# Fitting an antibody to an Orientia TPR protein

The antibody Fv covered a surface of helices and connecting loops on TPR repeat-containing protein 04 from Orientia tsutsugamushi, where acidic side chains lay among polar and hydrophobic ones.

Target sequence: MLTDKYFNKGNSFFKLRKYQEAIKNYDVAIKCNPDSAEAYMNKGASLNELGRQQEAMESCNMAIKYDSDNVCAYQLANELAKKLKKSNLRIIN

Starting antibody: VH: QVQLVQSGAEVKKPGASVKVSCKAFGYTFTKYAIHWVRQAPGQGLEWVGWIIPKFGLTKYAQKFQGRVTMTRDTSISTAYMELSRLRSDDTAVYYCARKVTINRHRLFDVWGQGTMVTVSS VL: DIQMTQSPSSVSASVGDRVTIACRASQDIRNRLNWYQQRPGKAPQLLIYAASSLYSGVPSRFSGSGSGTDFTLTINSLQPEDFATYYCQQYRIAPPTFGGGTKLEIK

Modelled complex:
């Protein structure tokens, strides 16, 4: 219940391009439900929009941990890997 | 409209390999993972693994590690599952299924019709 | 892996009856549970996701309830086309795992 509330609130801020506010709400959703792959995914997307690529990659890895076949998370992680030009943040199978 | 169509039934001898195909219609093949699930005669459903067609990434159930290979051809929207060193207890119907997310919930919304693989001497 | 236990393994009932089918998870899966119907000779079809959400096109006589480890599927006013095997499936912790199935036989 609380996870859904804050997750949806984060999505509303994301649509408004208020990415820092979105992250704040996704972080609350994660505290309520630490295995919310979708909250980690949307947090990662928000961080990427802010140019915080290393933090975005960490969030994508958590999304993959909890939803191992999440196509969007792998797509974002590959995009981030290209931006970072570093091998050590690759997606783990 | 959305449909997964699988290849026809196969009869194999122990020790052989089988390759089952699963062709996708009515949606963007690369947007969703494809899972493979099998069902031995009179038995329940057993997860085999998944492939992400966009990247060719795979994950296999531990039981099948080393004997199963999942591939795809994105140009014809087709996923494949190959099982080697067949045993009689591999006799089953093999299904492909599309994994989708609805409001953060993950489910198999479309299944192929199944491919019967019979392994007999 | 999370073990999913269904009971009963089979049930016989008459058209119009109310039937309940149980599913138990070996550990907490919250509401991350789906129900599938498999008619003889056919692929499984999704009935319910998120423990209680009715999938599009599924008749309202089907309902699901539960959270945590204990879940039920209820069929109100059983119809002849409901002759099938029913499977629960969890998706909280990979790999996805299925219950052993409950075969519903119509008298």
């Amino acid at each position: 219940m609380l996870t859904d509330k804050y997750f949806n609130k984060g999505n509303s801020f994301f649509k408004l391009r208020k990415y820092q506010e979105a992250i704040k709400n996704y972080d609350v959703a994660i505290k309520c439900n630490p295995d919310s792959a979708e909250a980690y995914m949307n947090k990662g997307a928000s961080l990427n929009e802010l140019g915080r690529q290393q933090e975005a990659m960490e969030s994508c890895n958590m999304a993959i941990k909890y939803d191992s076949d999440n196509v969007c998370a792998y797509q974002l992680a590959n995009e981030l890997a290209k931006k970072l030009k570093k091998s050590n943040l690759r997606i783990i199978n | 409209q959305v449909q997964l169509v699988q290849s026809g039934a196969e009869v194999k001898k122990p020790g052989a390999s089988v390759k089952v195909s699963c062709k996708a219609f009515g949606y963007t093949f690369t947007k969703y993972a494809i899972h493979w699930v099998r069902q031995a005669p009179g038995q329940g459903l057993e997860w085999v693994g998944w492939i992400i067609p966009k990247f060719g990434l795979t994950k296999y159930a531990q039981k099948f590690q080393g004997r199963v290979t999942m591939t795809r051809d994105t140009s014809i929207s087709t996923a494949y599952m190959e099982l080697s060193r067949l045993r009689s207890d591999d006799t089953a119907v093999y299904y492909c299924a599309r994994k989708v997310t609805i409001n953060r919930h993950r489910l198999f919304d479309v299944w192929g019709q199944g491919t019967m693989v019979t392994v007999s001497s | 892996d999370i073990q999913m236990t269904q009971s009963p393994s089979s049930v016989s009932a008459s058209v119009g009856d109310r039937v309940t089918i149980a599913c138990r998870a070996s550990q907490d899966i919250r509401n991350r549970l789906n129900w599938y119907q498999q008619r003889p000779g056919k692929a499984p079809q999704l009935l319910i996701y998120a423990a209680s959400s009715l999938y599009s096109g599924v008749p309202s006589r089907f309902s699901g309830s539960g959270s945590g480890t204990d879940f039920t599927l209820t069929i109100n006013s059983l119809q002849p086309e409901d002759f099938a095997t029913y499977y629960c499936q969890q998706y909280r912790i990979a790999p996805p795992t299925f219950g052993g199935g409950t075969k519903l036989e119509i008298k």

Numbering runs sequentially along each chain shown. Antibody residues are marked VH or VL, and unmarked residues belong to the target. All structures and changes in binding were predicted by computer, with nothing measured at the bench.

## The outskirts of the interface

Trial 1 replaced Y with F at position 55 of VL, in CDR-L2, where the tyrosine had no consistent contact with the target. Under this replacement, the predicted interface became neither stronger nor weaker. Phenylalanine made no consistent contact either, so the missing hydroxyl probably mattered little. The starting design remained the running best.

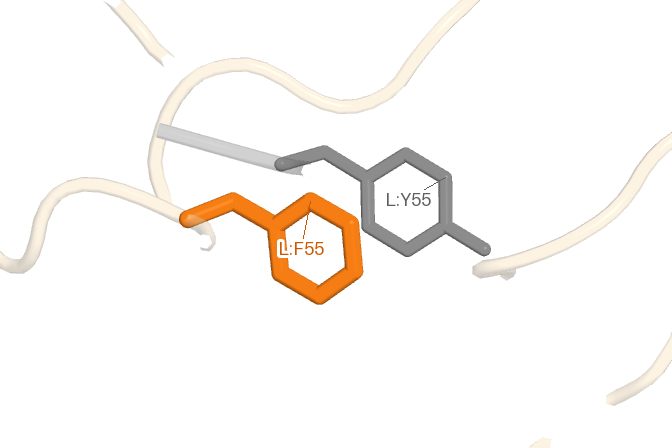
VL Y to F at position 55, with the old side chain gray and the new one orange; target residues, blue in close-ups, are too distant to appear here. Here and below, any dashes link polar atoms that lie close in one sampled model; the discussion ignores those that don't recur across predictions.

Trial 2 changed Y to H at position 32 of VH, a CDR-H1 residue that grazed V71. Benchmarked against the running best, the variant ranked about equally for predicted binding and was not kept. Histidine also grazed V71, suggesting that neither ring contributed much. VH T101 gained packing against E38, without evident benefit.

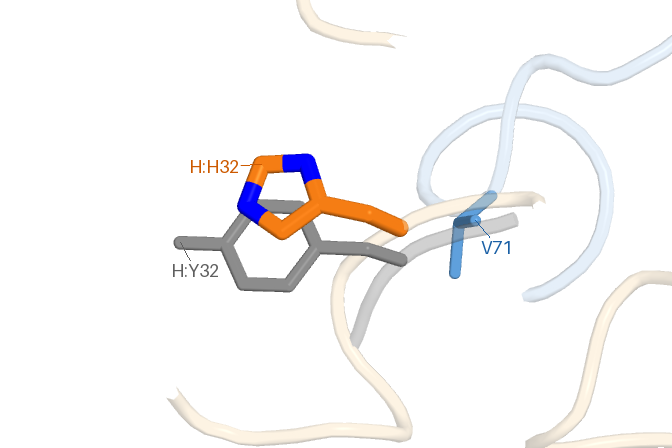
VH Y to H at position 32, beside target V71.

Trial 3 changed T to S at position 58 of VH, in CDR-H2, where threonine made no lasting target contact. The replacement was expected to leave binding essentially as it was. Serine likewise stayed disengaged, so the lost methyl group apparently had no role at the interface. Threonine was retained.

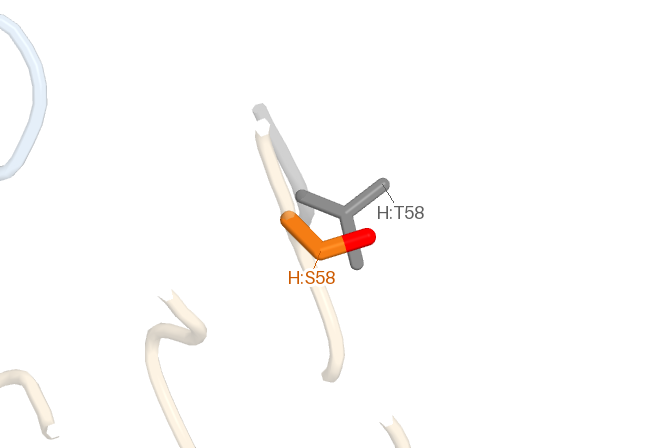
VH T to S at position 58, with no target residue near enough to draw.

## CDR-H3 and CDR-L1 along the acidic surface

Trial 4 changed R to E at position 106 of VH. This CDR-H3 arginine formed salt bridges with E38 and D67 and rested against the latter. With the charge reversed, the modelled interface became weaker. The variant could not be placed reliably, but repulsion between glutamate and the target's carboxylates was a likely cause. Arginine stayed.

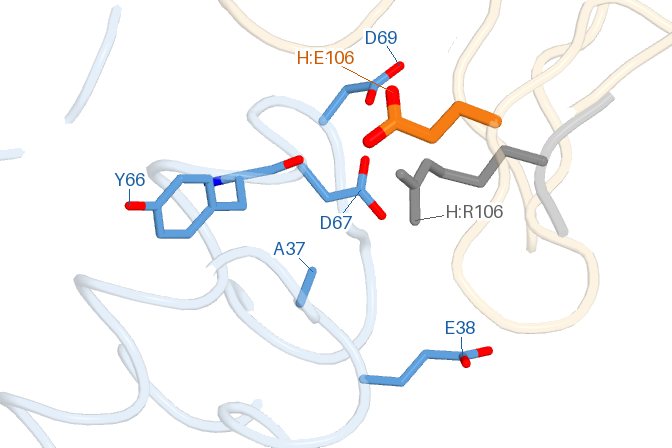
VH R to E at position 106, with target A37, E38, Y66, D67 and D69.

Trial 5 changed R to Y at position 32 of VL, in CDR-L1, where arginine only brushed N33 and D35. The variant ranked higher for predicted binding than the running best and took its place. Tyrosine hydrogen-bonded to N33, and VH T101 packed against E38. That packing had brought no gain in trial 2, making the hydrogen bond the likelier explanation: a rigid ring may have positioned a polar group better than the flexible arginine had.

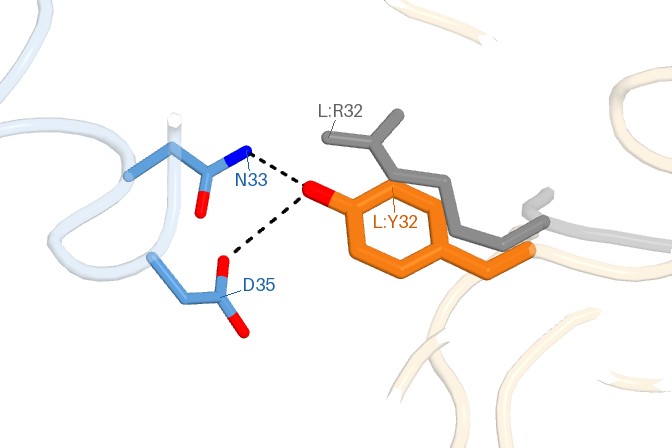
VL R to Y at position 32, near target N33 and D35.

Trial 6 changed K to N at position 99 of VH. This CDR-H3 lysine lay against D69 and formed salt bridges with both D67 and D69. The replacement was expected to weaken binding greatly and was discarded. No dependable bound arrangement emerged. Short, neutral asparagine presumably lacked the reach and charge to serve the neighboring aspartates.

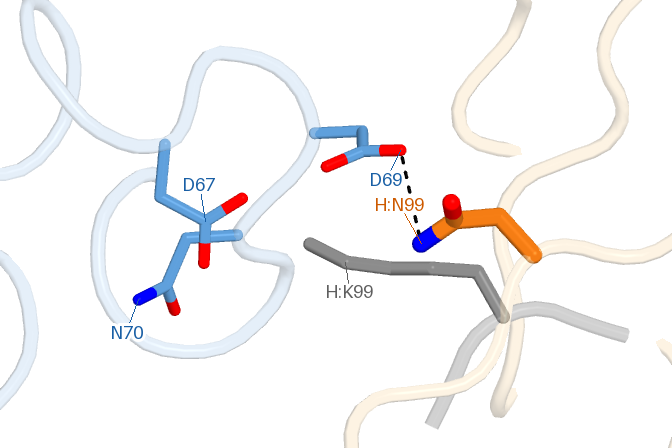
VH K to N at position 99, with target D67, D69 and N70.

Trial 7 changed R to G at position 104 of VH, removing a CDR-H3 side chain that packed against T3, F7 and E38 and formed a salt bridge with D4. Under this replacement, the predicted interface became stronger, and the variant became the running best.

Glycine barely reached F7 and E38, but VH H105 and VL N31 gained hydrogen bonds to D4, while VL R30 settled against N33. Removing the bulky side chain, or freeing the backbone, may have let the surrounding residues fit better. Even a salt bridge can apparently cost more than it contributes.

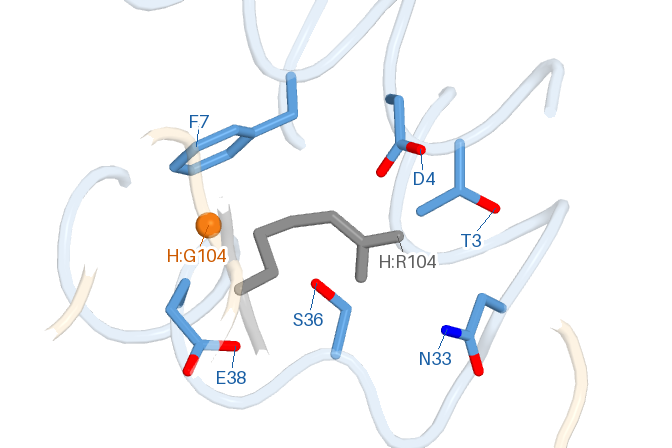
VH R to G at position 104, with target residues including T3, D4, F7 and E38.

Trial 8 changed N to V at position 31 of VL, where the CDR-L1 asparagine touched M1 and hydrogen-bonded to D4. Against the running best, this variant ranked lower for computed binding and was dropped. Valine preserved the M1 packing, but its nonpolar side chain could not bond to D4. VH R106 also lost a hydrogen bond to the backbone of Y66, and either loss could have contributed.

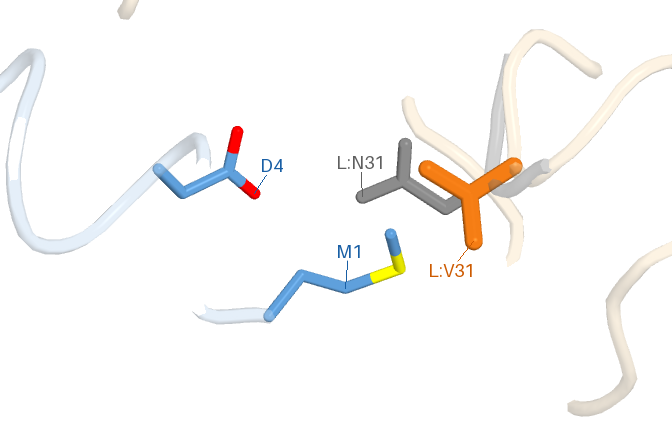
VL N to V at position 31, beside target M1 and D4.

## CDR-H1 and CDR-H3 around the D67–N70 loop

Trial 9 changed A to S at position 33 of VH, a CDR-H1 residue packed against D69. The replacement was expected to improve binding and was carried into the running best. Serine kept the packing and added a hydrogen bond to D69. Its hydroxyl probably gave the carboxylate a partner while demanding little extra room.

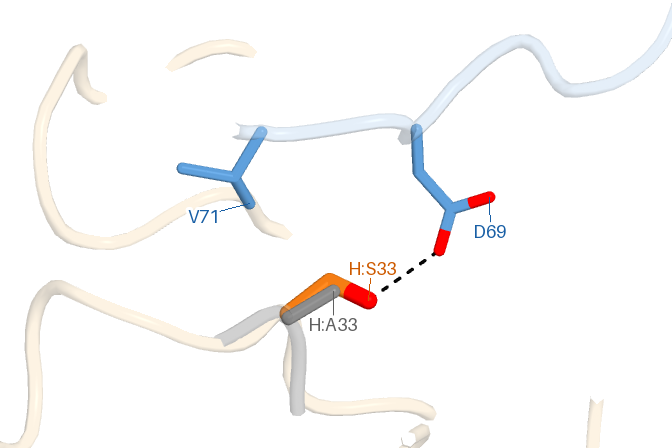
VH A to S at position 33, with target D69 and V71.

Trial 10 changed S to Y at position 33 of VH, exchanging the serine bonded to D69 for an aromatic residue that also carried a hydroxyl. The modelled interface became far weaker, so serine stayed. The variant's placement was uncertain, but the ring was plausibly too large for the site and held its hydroxyl too far from the backbone.

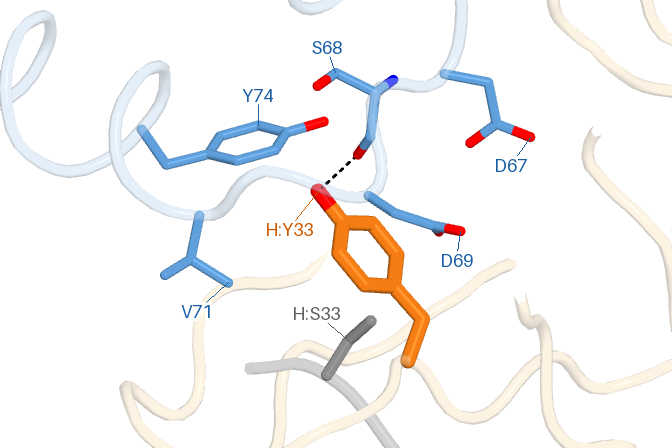
VH S to Y at position 33, among target D67, S68, D69, V71 and Y74.

Trial 11 changed K to D at position 99 of VH, the lysine bridging D67 and D69. Compared with the running best, the variant ranked far lower for predicted binding and was rejected. It yielded no trustworthy binding geometry. Aspartate probably repelled the acidic loop, although the large drop with neutral asparagine suggested that losing lysine was damaging enough by itself.

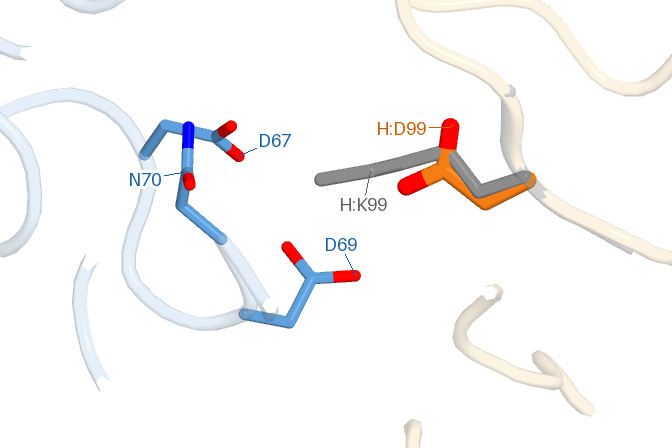
VH K to D at position 99, overlaid on the earlier design's pose beside target D67, D69 and N70.

Trial 12 changed S to M at position 33 of VH, putting a flexible, nonpolar side chain where serine touched and bonded to D69. This was expected to weaken binding sharply, and serine was again retained. Methionine's contacts could not be assigned with confidence. Taken with tyrosine, the result suggested a space too tight for large side chains, even flexible ones.

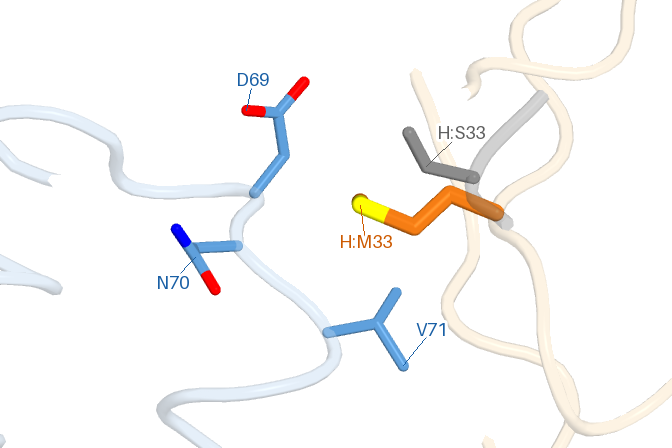
VH S to M at position 33, near target D69, N70 and V71.

Trial 13 changed R to Y at position 106 of VH. In the running best, arginine formed salt bridges with E38 and D67, packed against D67 and hydrogen-bonded to the Y66 backbone. With tyrosine, the predicted interface became weaker, and the replacement was set aside. Only the D67 packing survived at this position, and a new hydrogen bond from the VH G104 backbone to E38 evidently did not compensate. Like glutamate earlier, tyrosine pointed to a need for positive charge here.

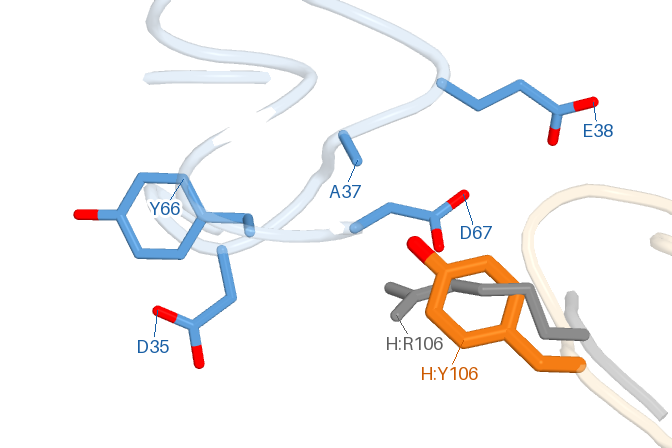
VH R to Y at position 106, with target D35, A37, E38, Y66 and D67.

Trial 14 changed K to M at position 31 of VH, where the CDR-H1 lysine lightly touched V71. The variant ranked about level with the running best for predicted binding and was not adopted. Methionine packed against Q75 instead, a contact perhaps too peripheral to matter.

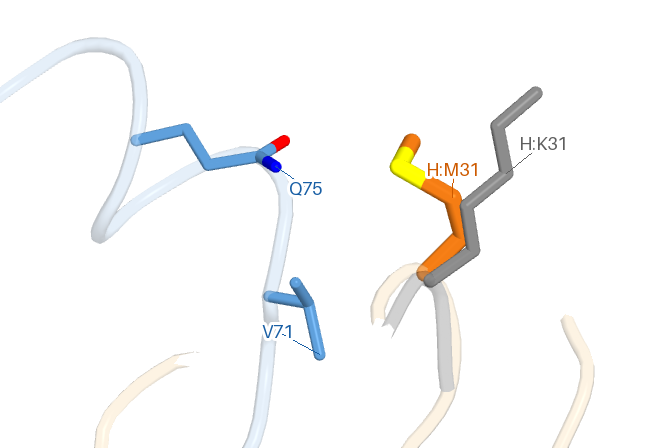
VH K to M at position 31, beside target V71 and Q75.

Trial 15 changed S to G at position 33 of VH, removing the side chain that packed against and bonded to D69. The replacement was expected to weaken binding, so serine remained. Glycine lost those interactions and only skimmed V71. Its penalty was milder than that of tyrosine or methionine, suggesting that a gap was easier to tolerate than crowding.

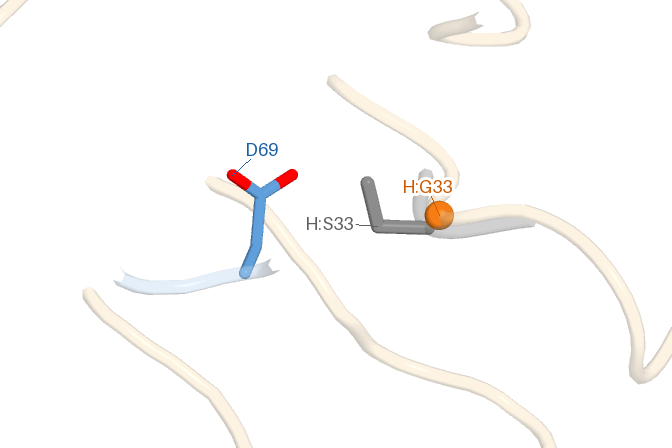
VH S to G at position 33, next to target D69.

## The interface as a whole

The overall best design combined R to Y at position 32 of VL, R to G at position 104 of VH and A to S at position 33 of VH. It ranked far above the start for predicted binding, and its interface was modelled with confidence.

Final antibody: VH: QVQLVQSGAEVKKPGASVKVSCKAFGYTFTKYSIHWVRQAPGQGLEWVGWIIPKFGLTKYAQKFQGRVTMTRDTSISTAYMELSRLRSDDTAVYYCARKVTINGHRLFDVWGQGTMVTVSS VL: DIQMTQSPSSVSASVGDRVTIACRASQDIRNYLNWYQQRPGKAPQLLIYAASSLYSGVPSRFSGSGSGTDFTLTINSLQPEDFATYYCQQYRIAPPTFGGGTKLEIK

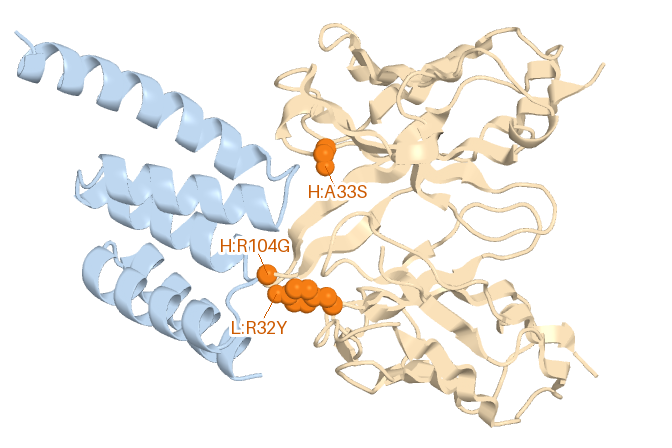
The final complex, with the target pale blue, the antibody pale orange and the side chains that differ from the start as orange spheres.

The predictions favored long, positive side chains at VH 99 and VH 106, with lysine pairing with D67 and D69 and arginine with E38 and D67. At VH 33 they favored a small hydrogen-bond donor, serine, which joined VH H35 in bonding to D69. Nearby, VH W50, I52, K54, F55 and L57 covered the target from S68 to Q75, while VL R30 and VL R92 formed salt bridges with D35, though no trial tested these positions.

Elsewhere, the predictions preferred tyrosine at VL 32, bonded to N33, and glycine at VH 104, with neighboring VH H105 engaging D4. Polar asparagine fared better than valine at VL 31, although its bond to D4 was absent from the final model, leaving the reason uncertain. The changes to avoid, by these predictions, were neutralizing or reversing the charge at VH 99 or VH 106, and either crowding VH 33 with a large side chain or leaving it with none.